Biochemist: The target is nuclear pore complex protein Nup50: MLFHNVRPSLPCHPVDENGEESDEPPKVEVQEIKETDAFYSKKCKLFYKKETEFKEKGVGTLHLKTTADGKTQLLVRADTNLGNILLNILVQASTPCSRMGKNNVMVICVPNPVVDLNNPTNPVAMLIRVKTAEDADELHNILEKKKA

The starting minibinder is: SSLEEALEDLEKFLSELAVVFGSEEFKRESKAMAESLKSGQYEEMKEKLREMMKRFFGKDSEVFREIKEDAMRRVEKVIELKRAEQQQ

Structure prediction before any mutation:
């Protein structure tokens, strides 16, 4: 409360860096959309389970962010020019996360965007494949820590 | 102990796999596997898991083969650690 920005002359913005940052990077010139407020990012391939198979949803970059109310957001954006959202969920204490296979982390959630319009509230097994087993271990450990 | 850790890891994996398949039959069989784990019937659980995966992984895809292999490795690790513990 002592650091209200509305109060005058409080230098609660050490935002001289914001002005320079705001002026510099035109997003149109980079190869991919970046999530600058993410505390973790990793290239991945995303799958979802439909009936008896895992279907590929796309190749992209997984980002973990802390929301304003202290929750952990898991966001996957496609590696395309449009940067379409492939998955956008909150990681909850009840969210099942496990290592499956060599390079995969499984997360069971109600997906956003919806993958099955006829069953939009059903949990879906989402499989996140990364490049190495070490990367999968790292991601899994972070998710388990954030669930606690 | 490393055996206790492997058992906890296997139990968690089986419960998560039960959710992945989302079938009442798989749920019931997963409970039976969990009871076999508690009673120490690891070889019976290995064979039951192999049978269930043959039935529930209808399409032989790369992802499902990876998950099957992972499940079998976890059971085999528990059995190896159990046998090593019994030899000491």
């Amino acid at each position: 409360m002592l650091f209200h920005n509305v109060r005058p002359s409080l230098p609660c913005h050490p935002v001289d860096e914001n002005g320079e940052e705001s002026d510099e990077p035109p997003k149109v010139e980079v190869q991919e959309i970046k999530e600058t407020d993410a505390f973790y990012s990793k290239k991945c391939k995303l799958f979802y389970k439909k009936e008896t198979e895992f279907k590929e949803k796309g190749v992209g970059t997984l980002h973990l962010k802390t929301t304003a109310d202290g929750k952990t957001q898991l966001l996957v954006r496609a590696d395309t020019n449009l940067g379409n959202i492939l998955l956008n969920i909150l990681v909850q204490a009840s969210t099942p996360c496990s290592r499956m296979g060599k390079n995969n982390v499984m997360v069971i959630c109600v997906p956003n965007p919806v993958v099955d319009l006829n069953n939009p509230t059903n949990p879906v097994a989402m499989l996140i494949r990364v490049k190495t087993a070490e990367d999968a271990d790292e991601l899994h450990n972070i998710l388990e820590k954030k669930k606690a | 102990s490393s055996l206790e850790e492997a058992l906890e890891d296997l139990e968690k994996f089986l419960s998560e796999l039960a959710v992945v398949f989302g079938s009442e039959e798989f749920k019931r069989e997963s409970k039976a596997m969990a009871e076999s784990l508690k009673s120490g019937q690891y070889e019976e659980m290995k064979e039951k898991l192999r049978e269930m995966m043959k039935r529930f992984f209808g399409k032989d895809s790369e992802v499902f083969r990876e998950i099957k292999e992972d499940a079998m490795r976890r059971v085999e690790k528990v059995i190896e650690l159990k046998r090593a513990e019994q030899q000491q």

Structural biologist: Every structure and every effect on binding here is computed by a model, not measured.

Biochemist: What happens with Arg74 to Tyr, in the binder's fourth helix?

Structural biologist: Computed binding goes down. Arg74 hydrogen bonds to the backbone of the target's Arg99, and with tyrosine the model cannot place the binder confidently. A rigid ring may be a poor substitute for a long, flexible hydrogen bond donor. The starting design stays.

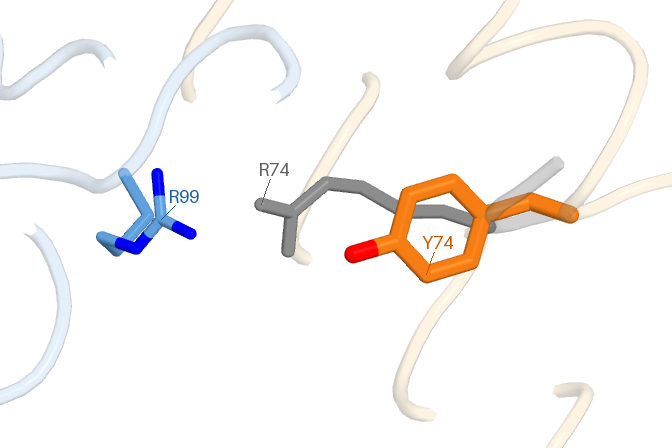
Arg74 to Tyr beside the target's Arg99, with the old side chain gray, the new one orange and target residues blue. Only one of the repeated predictions is pictured each time, with dashes for its possible hydrogen bonds; the description keeps to bonds found in a majority of the models.

Biochemist: And Glu66 to Asp, in the same helix?

Structural biologist: The modelled interaction gets much stronger. Glu66 hydrogen bonds to the target's Asn104 and forms a salt bridge with its Arg129. Aspartate keeps the Asn104 bond and, in place of the salt bridge, rests against Gly101 and hydrogen bonds to the backbone of Lys102. Being one carbon shorter apparently lets the carboxylate fit that target loop closely. Although the binder's Ile67 loses its packing on the target's Met100, this becomes the best design so far.

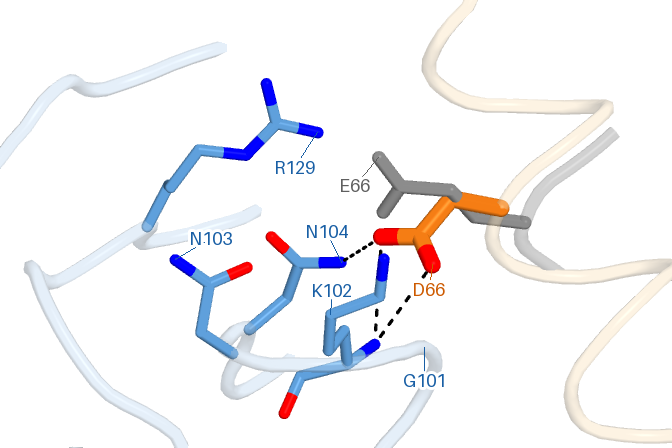
Glu66 to Asp, with the target's Gly101, Lys102, Asn103, Asn104 and Arg129.

Biochemist: With Asp66 in place, what about Phe13 to Tyr in the first helix?

Structural biologist: That variant is less likely to bind, by the model. Either ring lies against the target's Met100, and the tyrosine hydroxyl adds a hydrogen bond to the backbone of Gly101. The contacts don't explain the decline, though taking a hydroxyl away from water may cost more than the bond repays. Phe13 stays.

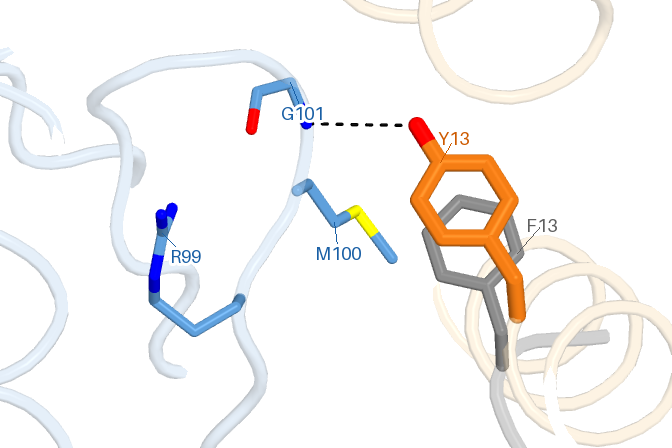
Phe13 to Tyr, near the target's Arg99, Met100 and Gly101.

Biochemist: Back in the fourth helix, how does Asp70 to Leu fare?

Structural biologist: Computed binding drops sharply. Asp70 sits against the target's Gly101 and hydrogen bonds to its backbone, whereas the leucine variant has no reliable pose. Leucine has a similar branched shape but cannot hydrogen bond through its side chain, which may leave that backbone without a partner.

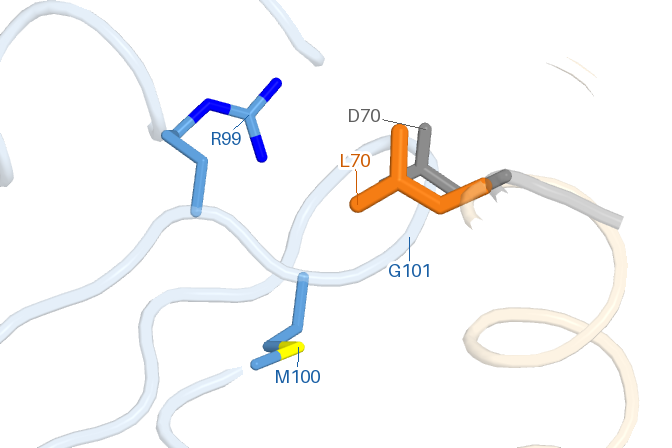
Asp70 to Leu, alongside the target's Arg99, Met100 and Gly101.

Biochemist: What does Ile67 to Asn do, a turn earlier in that helix?

Structural biologist: It is far inferior by the computed score. Ile67 only grazes the target's Phe54, Met100, Gly101, Met106 and Leu127, yet with asparagine the binder's placement becomes uncertain. Those neighbors are mostly hydrophobic, so a polar amide is probably unwelcome among them. Even a residue with light contacts can matter.

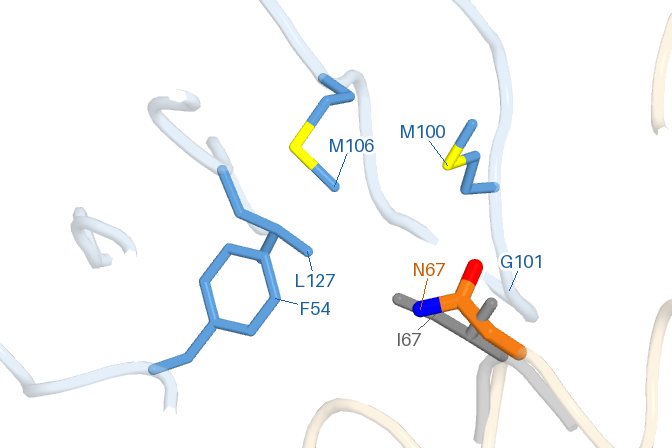
Ile67 to Asn, with the variant laid onto the earlier design's pose, among the target's Phe54, Met100, Gly101, Met106 and Leu127.

Biochemist: And Asp70 to Glu?

Structural biologist: The modelled interaction gets much weaker, and no trustworthy pose emerges. Glutamate keeps the charge, so charge alone is not enough. Its extra carbon probably carries the carboxylate past the spot where aspartate meets the backbone of the target's Gly101.

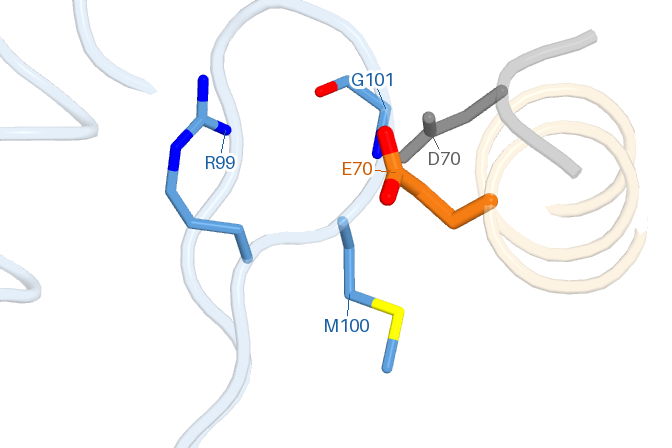
Asp70 to Glu, with the target's Arg99, Met100 and Gly101.

Biochemist: In the first helix, what comes of Val20 to Glu?

Structural biologist: Computed binding falls a long way. Val20 nestles against the target's Lys49, Met100 and Met106, while glutamate touches Met106 and Ile108 and forms no salt bridge with Lys49. The binder's Phe21 picks up Lys49, but its Val19 loses Ile108. The likely problem is a longer, charged side chain on a largely hydrophobic patch of the target's strands.

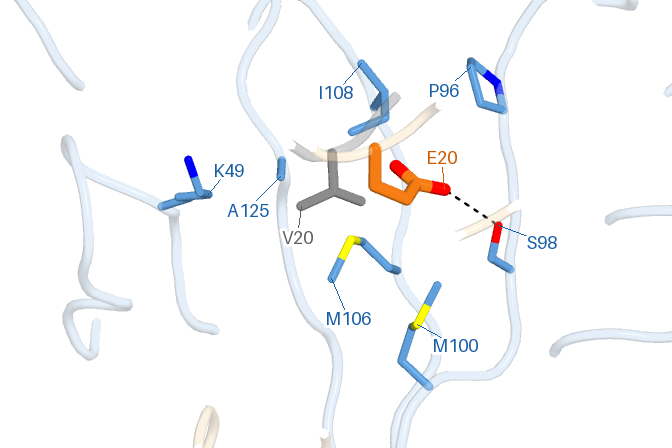
Val20 to Glu, facing the target's Lys49, Pro96, Ser98, Met100, Met106, Ile108 and Ala125.

Biochemist: How about Val20 to Trp?

Structural biologist: By the model, it is much less likely to bind. Tryptophan keeps the target's Lys49 and Met106, gives up Met100 and reaches Phe54 and Ala125, while the binder's Ile67 regains Met100. Those contacts look reasonable and don't account for the loss. My inference is that the site needs a compact side chain as well as a hydrophobic one.

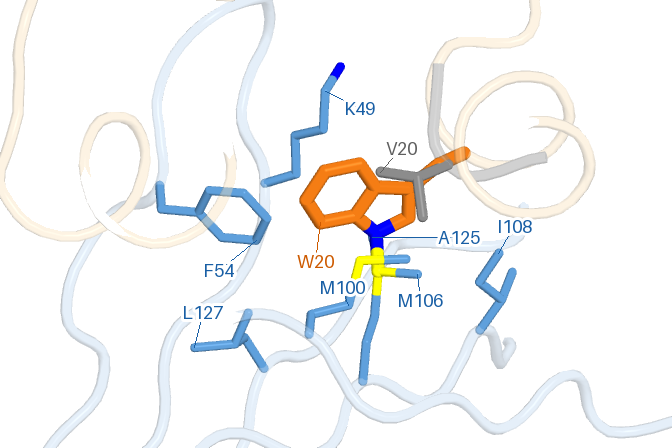
Val20 to Trp, with the target's Lys49, Phe54, Met100, Met106, Ile108, Ala125 and Leu127.

Biochemist: What is the result of Asp66 to Trp?

Structural biologist: Computed binding goes down steeply, and the model no longer settles on a pose. Aspartate fits against the target's Gly101 and hydrogen bonds to Lys102 and Asn104. A bulky indole presumably can neither fit there nor reproduce those bonds.

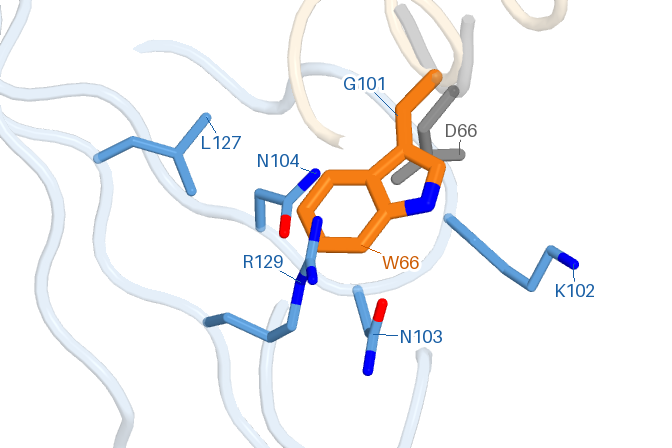
Asp66 to Trp, with the variant laid onto the earlier design's pose, beside the target's Gly101, Lys102, Asn103, Asn104, Leu127 and Arg129.

Biochemist: And Asp66 to Tyr?

Structural biologist: This variant is also far inferior by the computed score, with no dependable pose. Tyrosine can hydrogen bond, but its hydroxyl lies much farther from the helix than aspartate's carboxylate. Together with glutamate and tryptophan, it suggests that this target loop favors a short acidic partner.

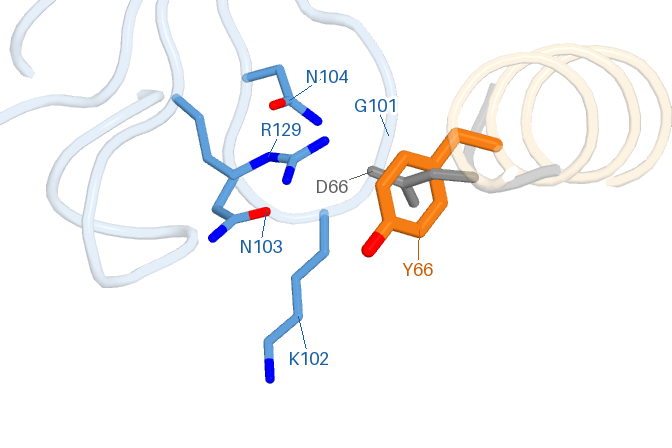
Asp66 to Tyr, near the target's Gly101, Lys102, Asn103, Asn104 and Arg129.

Biochemist: Also in the fourth helix, what about Phe64 to Asn?

Structural biologist: The modelled interaction weakens. In the best design so far, Phe64 has no consistent contact with the target, whereas asparagine hydrogen bonds to the backbone of the target's Thr52. Elsewhere, the binder's Lys12 gains a salt bridge with Glu144, its Val20 moves from Lys49 to Ile108, and its Phe21 takes up Lys49. None of that clearly explains the result. The ring may help hold the binder's own helices together.

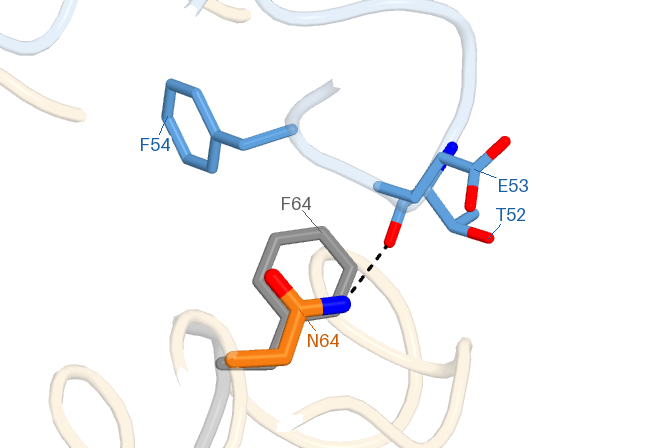
Phe64 to Asn, beside the target's Thr52, Glu53 and Phe54.

Biochemist: How does Val20 to Lys turn out?

Structural biologist: Computed binding goes down heavily, and the pose is uncertain. Lysine would bring a positive charge to where valine meets the target's Lys49, Met100 and Met106. Both charges and a large aromatic now fare poorly here, consistent with a preference for a small nonpolar residue.

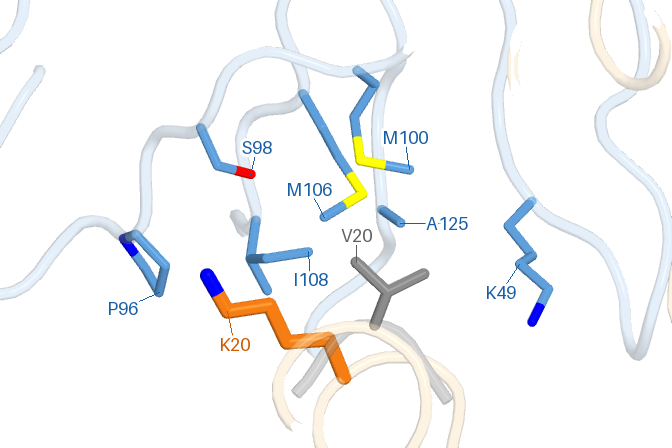
Val20 to Lys, with the target's Lys49, Pro96, Ser98, Met100, Met106, Ile108 and Ala125.

Biochemist: One turn earlier in the first helix, what does Glu16 to Phe do?

Structural biologist: Computed binding goes up. Glu16 rests only on the target's Ser98, but phenylalanine spreads across Pro96, Cys97, Ser98, Met100, Met106 and Ile108. The binder's Phe21 also gains Lys49, and its Ile67 packs against Phe54 and Met100. The ring appears to cover a hydrophobic surface that glutamate leaves unused. This variant, with Phe16 and Asp66, is now the best design so far.

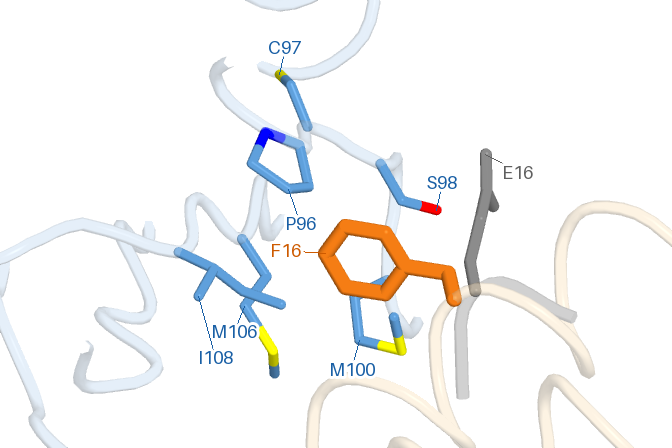
Glu16 to Phe, against the target's Pro96, Cys97, Ser98, Met100, Met106 and Ile108.

Biochemist: On that background, what about Val19 to Leu?

Structural biologist: Computed binding is essentially unchanged. Leucine keeps valine's contact with the target's Ile108 and extends to Pro96. However, the binder's Phe21 loses Lys49, and Phe57 in its third helix loses both a backbone hydrogen bond to Thr52 and packing on Phe54. The gain and losses may cancel, and Val19 stays.

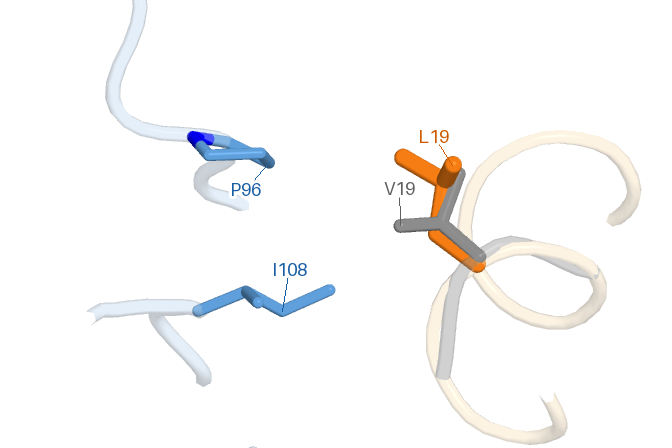
Val19 to Leu, with the target's Pro96 and Ile108.

Biochemist: And Val63 to Arg, in the fourth helix?

Structural biologist: The model makes it less likely to bind. Val63 lies against the target's Phe47 and Phe54. Arginine keeps Phe47 and gains a backbone hydrogen bond with Arg129, but leaves Phe54. The binder's Phe64 picks up Phe54 and Leu127, and its Ile67 shifts from Phe54 to Leu127. Lost too are the bond from its Phe57 to Thr52 and the salt bridge from its Glu62 to Arg129. A longer side chain seems to unsettle the neighboring contacts.

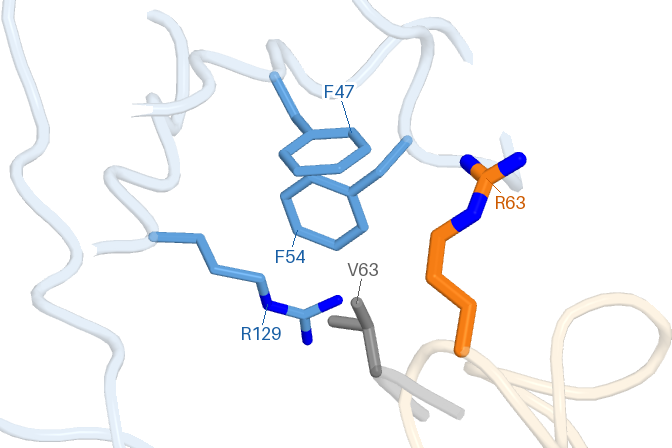
Val63 to Arg, with the old binder laid onto the new pose, near the target's Phe47, Phe54 and Arg129.

Biochemist: Next door, what happens with Glu62 to Tyr?

Structural biologist: The modelled interaction is about as strong as before. Glutamate's salt bridge with the target's Arg129 gives way to tyrosine packing against the same residue, a common pairing of aromatic ring and arginine. The binder's Phe57 loses Thr52 and Phe54, and Lys59, in a binder loop, loses its salt bridge with Glu53. The position seems tolerant, but with no gain, Glu62 stays.

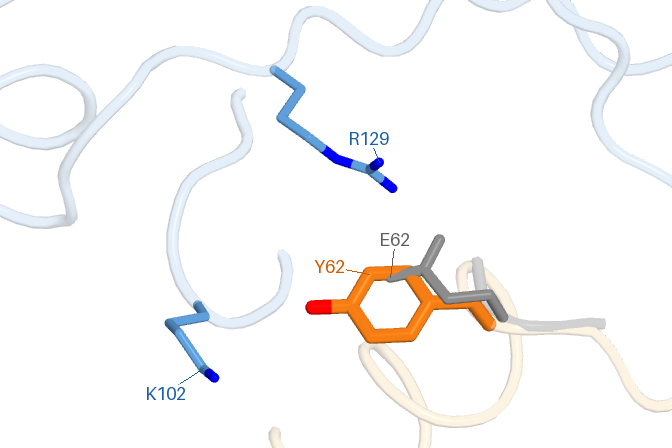
Glu62 to Tyr, beside the target's Lys102 and Arg129.

Biochemist: What about Asp70 to Ser?

Structural biologist: It is inferior by the computed score. Serine preserves the hydrogen bond to the backbone of the target's Gly101, but not aspartate's packing against it. The binder's Leu17 also loses Met100, and its Phe57 loses Thr52 and Phe54. Taken with leucine and glutamate, this suggests that the site needs both hydrogen bonding and aspartate's particular size.

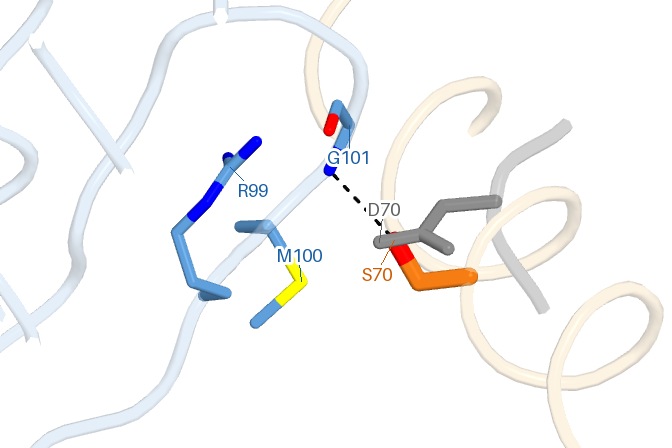
Asp70 to Ser, with the target's Arg99, Met100 and Gly101.

Biochemist: And Val63 to Met?

Structural biologist: Computed binding declines. Methionine keeps the target's Phe47 and Phe54 and adds Leu127, while the binder's Phe64 gains Glu53 and Phe54 and its Ile67 gains Leu127. Against that, Val20 loses the target's Ala125, Phe57 its bond to Thr52, and Lys59 its salt bridge with Glu53. As with arginine, extra length may shift the binder away from a better fit, so Val63 stays.

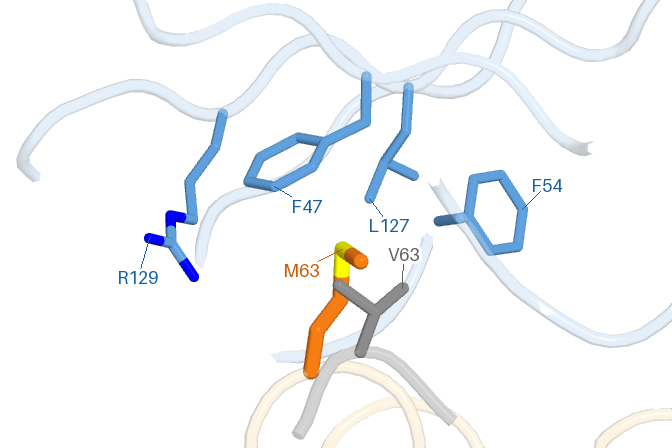
Val63 to Met, among the target's Phe47, Phe54, Leu127 and Arg129.

Biochemist: Which design is best overall?

Structural biologist: The one with Glu66 to Asp and Glu16 to Phe. The model places it confidently and rates it much more likely to bind than the starting design. Its sequence is: SSLEEALEDLEKFLSFLAVVFGSEEFKRESKAMAESLKSGQYEEMKEKLREMMKRFFGKDSEVFRDIKEDAMRRVEKVIELKRAEQQQ

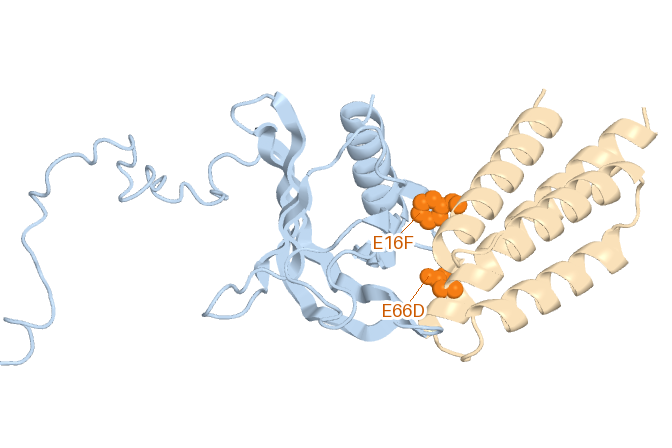
The whole final complex, with the target pale blue, the binder pale orange and the side chains that differ from the start as orange spheres.

Biochemist: So what does this target want from a binder?

Structural biologist: The predictions favor hydrophobic cover for its strands and short acidic side chains for its Gly101 loop. In the binder's first helix, that means an aromatic ring at position 16 spanning the target's Pro96, Met100, Met106 and Ile108, phenylalanine at 13 against Met100, and a compact valine at 20. In the fourth helix, they favor Val63 against the target's Phe47 and Phe54, and hydrophobic Ile67 against Phe54 and Met100. Asp66 and Asp70 hydrogen bond to the loop, and in the final design Asp66 also forms a salt bridge with the target's Arg129.

Binder positions 19 and 62 allow some latitude, while Phe64 and Arg74 look worth keeping. The predictions argue against charge or bulk at 20, long side chains at 63, a polar residue at 67, and anything larger than aspartate at 66 or 70, where even the smaller serine at 70 falls short. An added contact or hydrogen bond does not by itself make computed binding go up.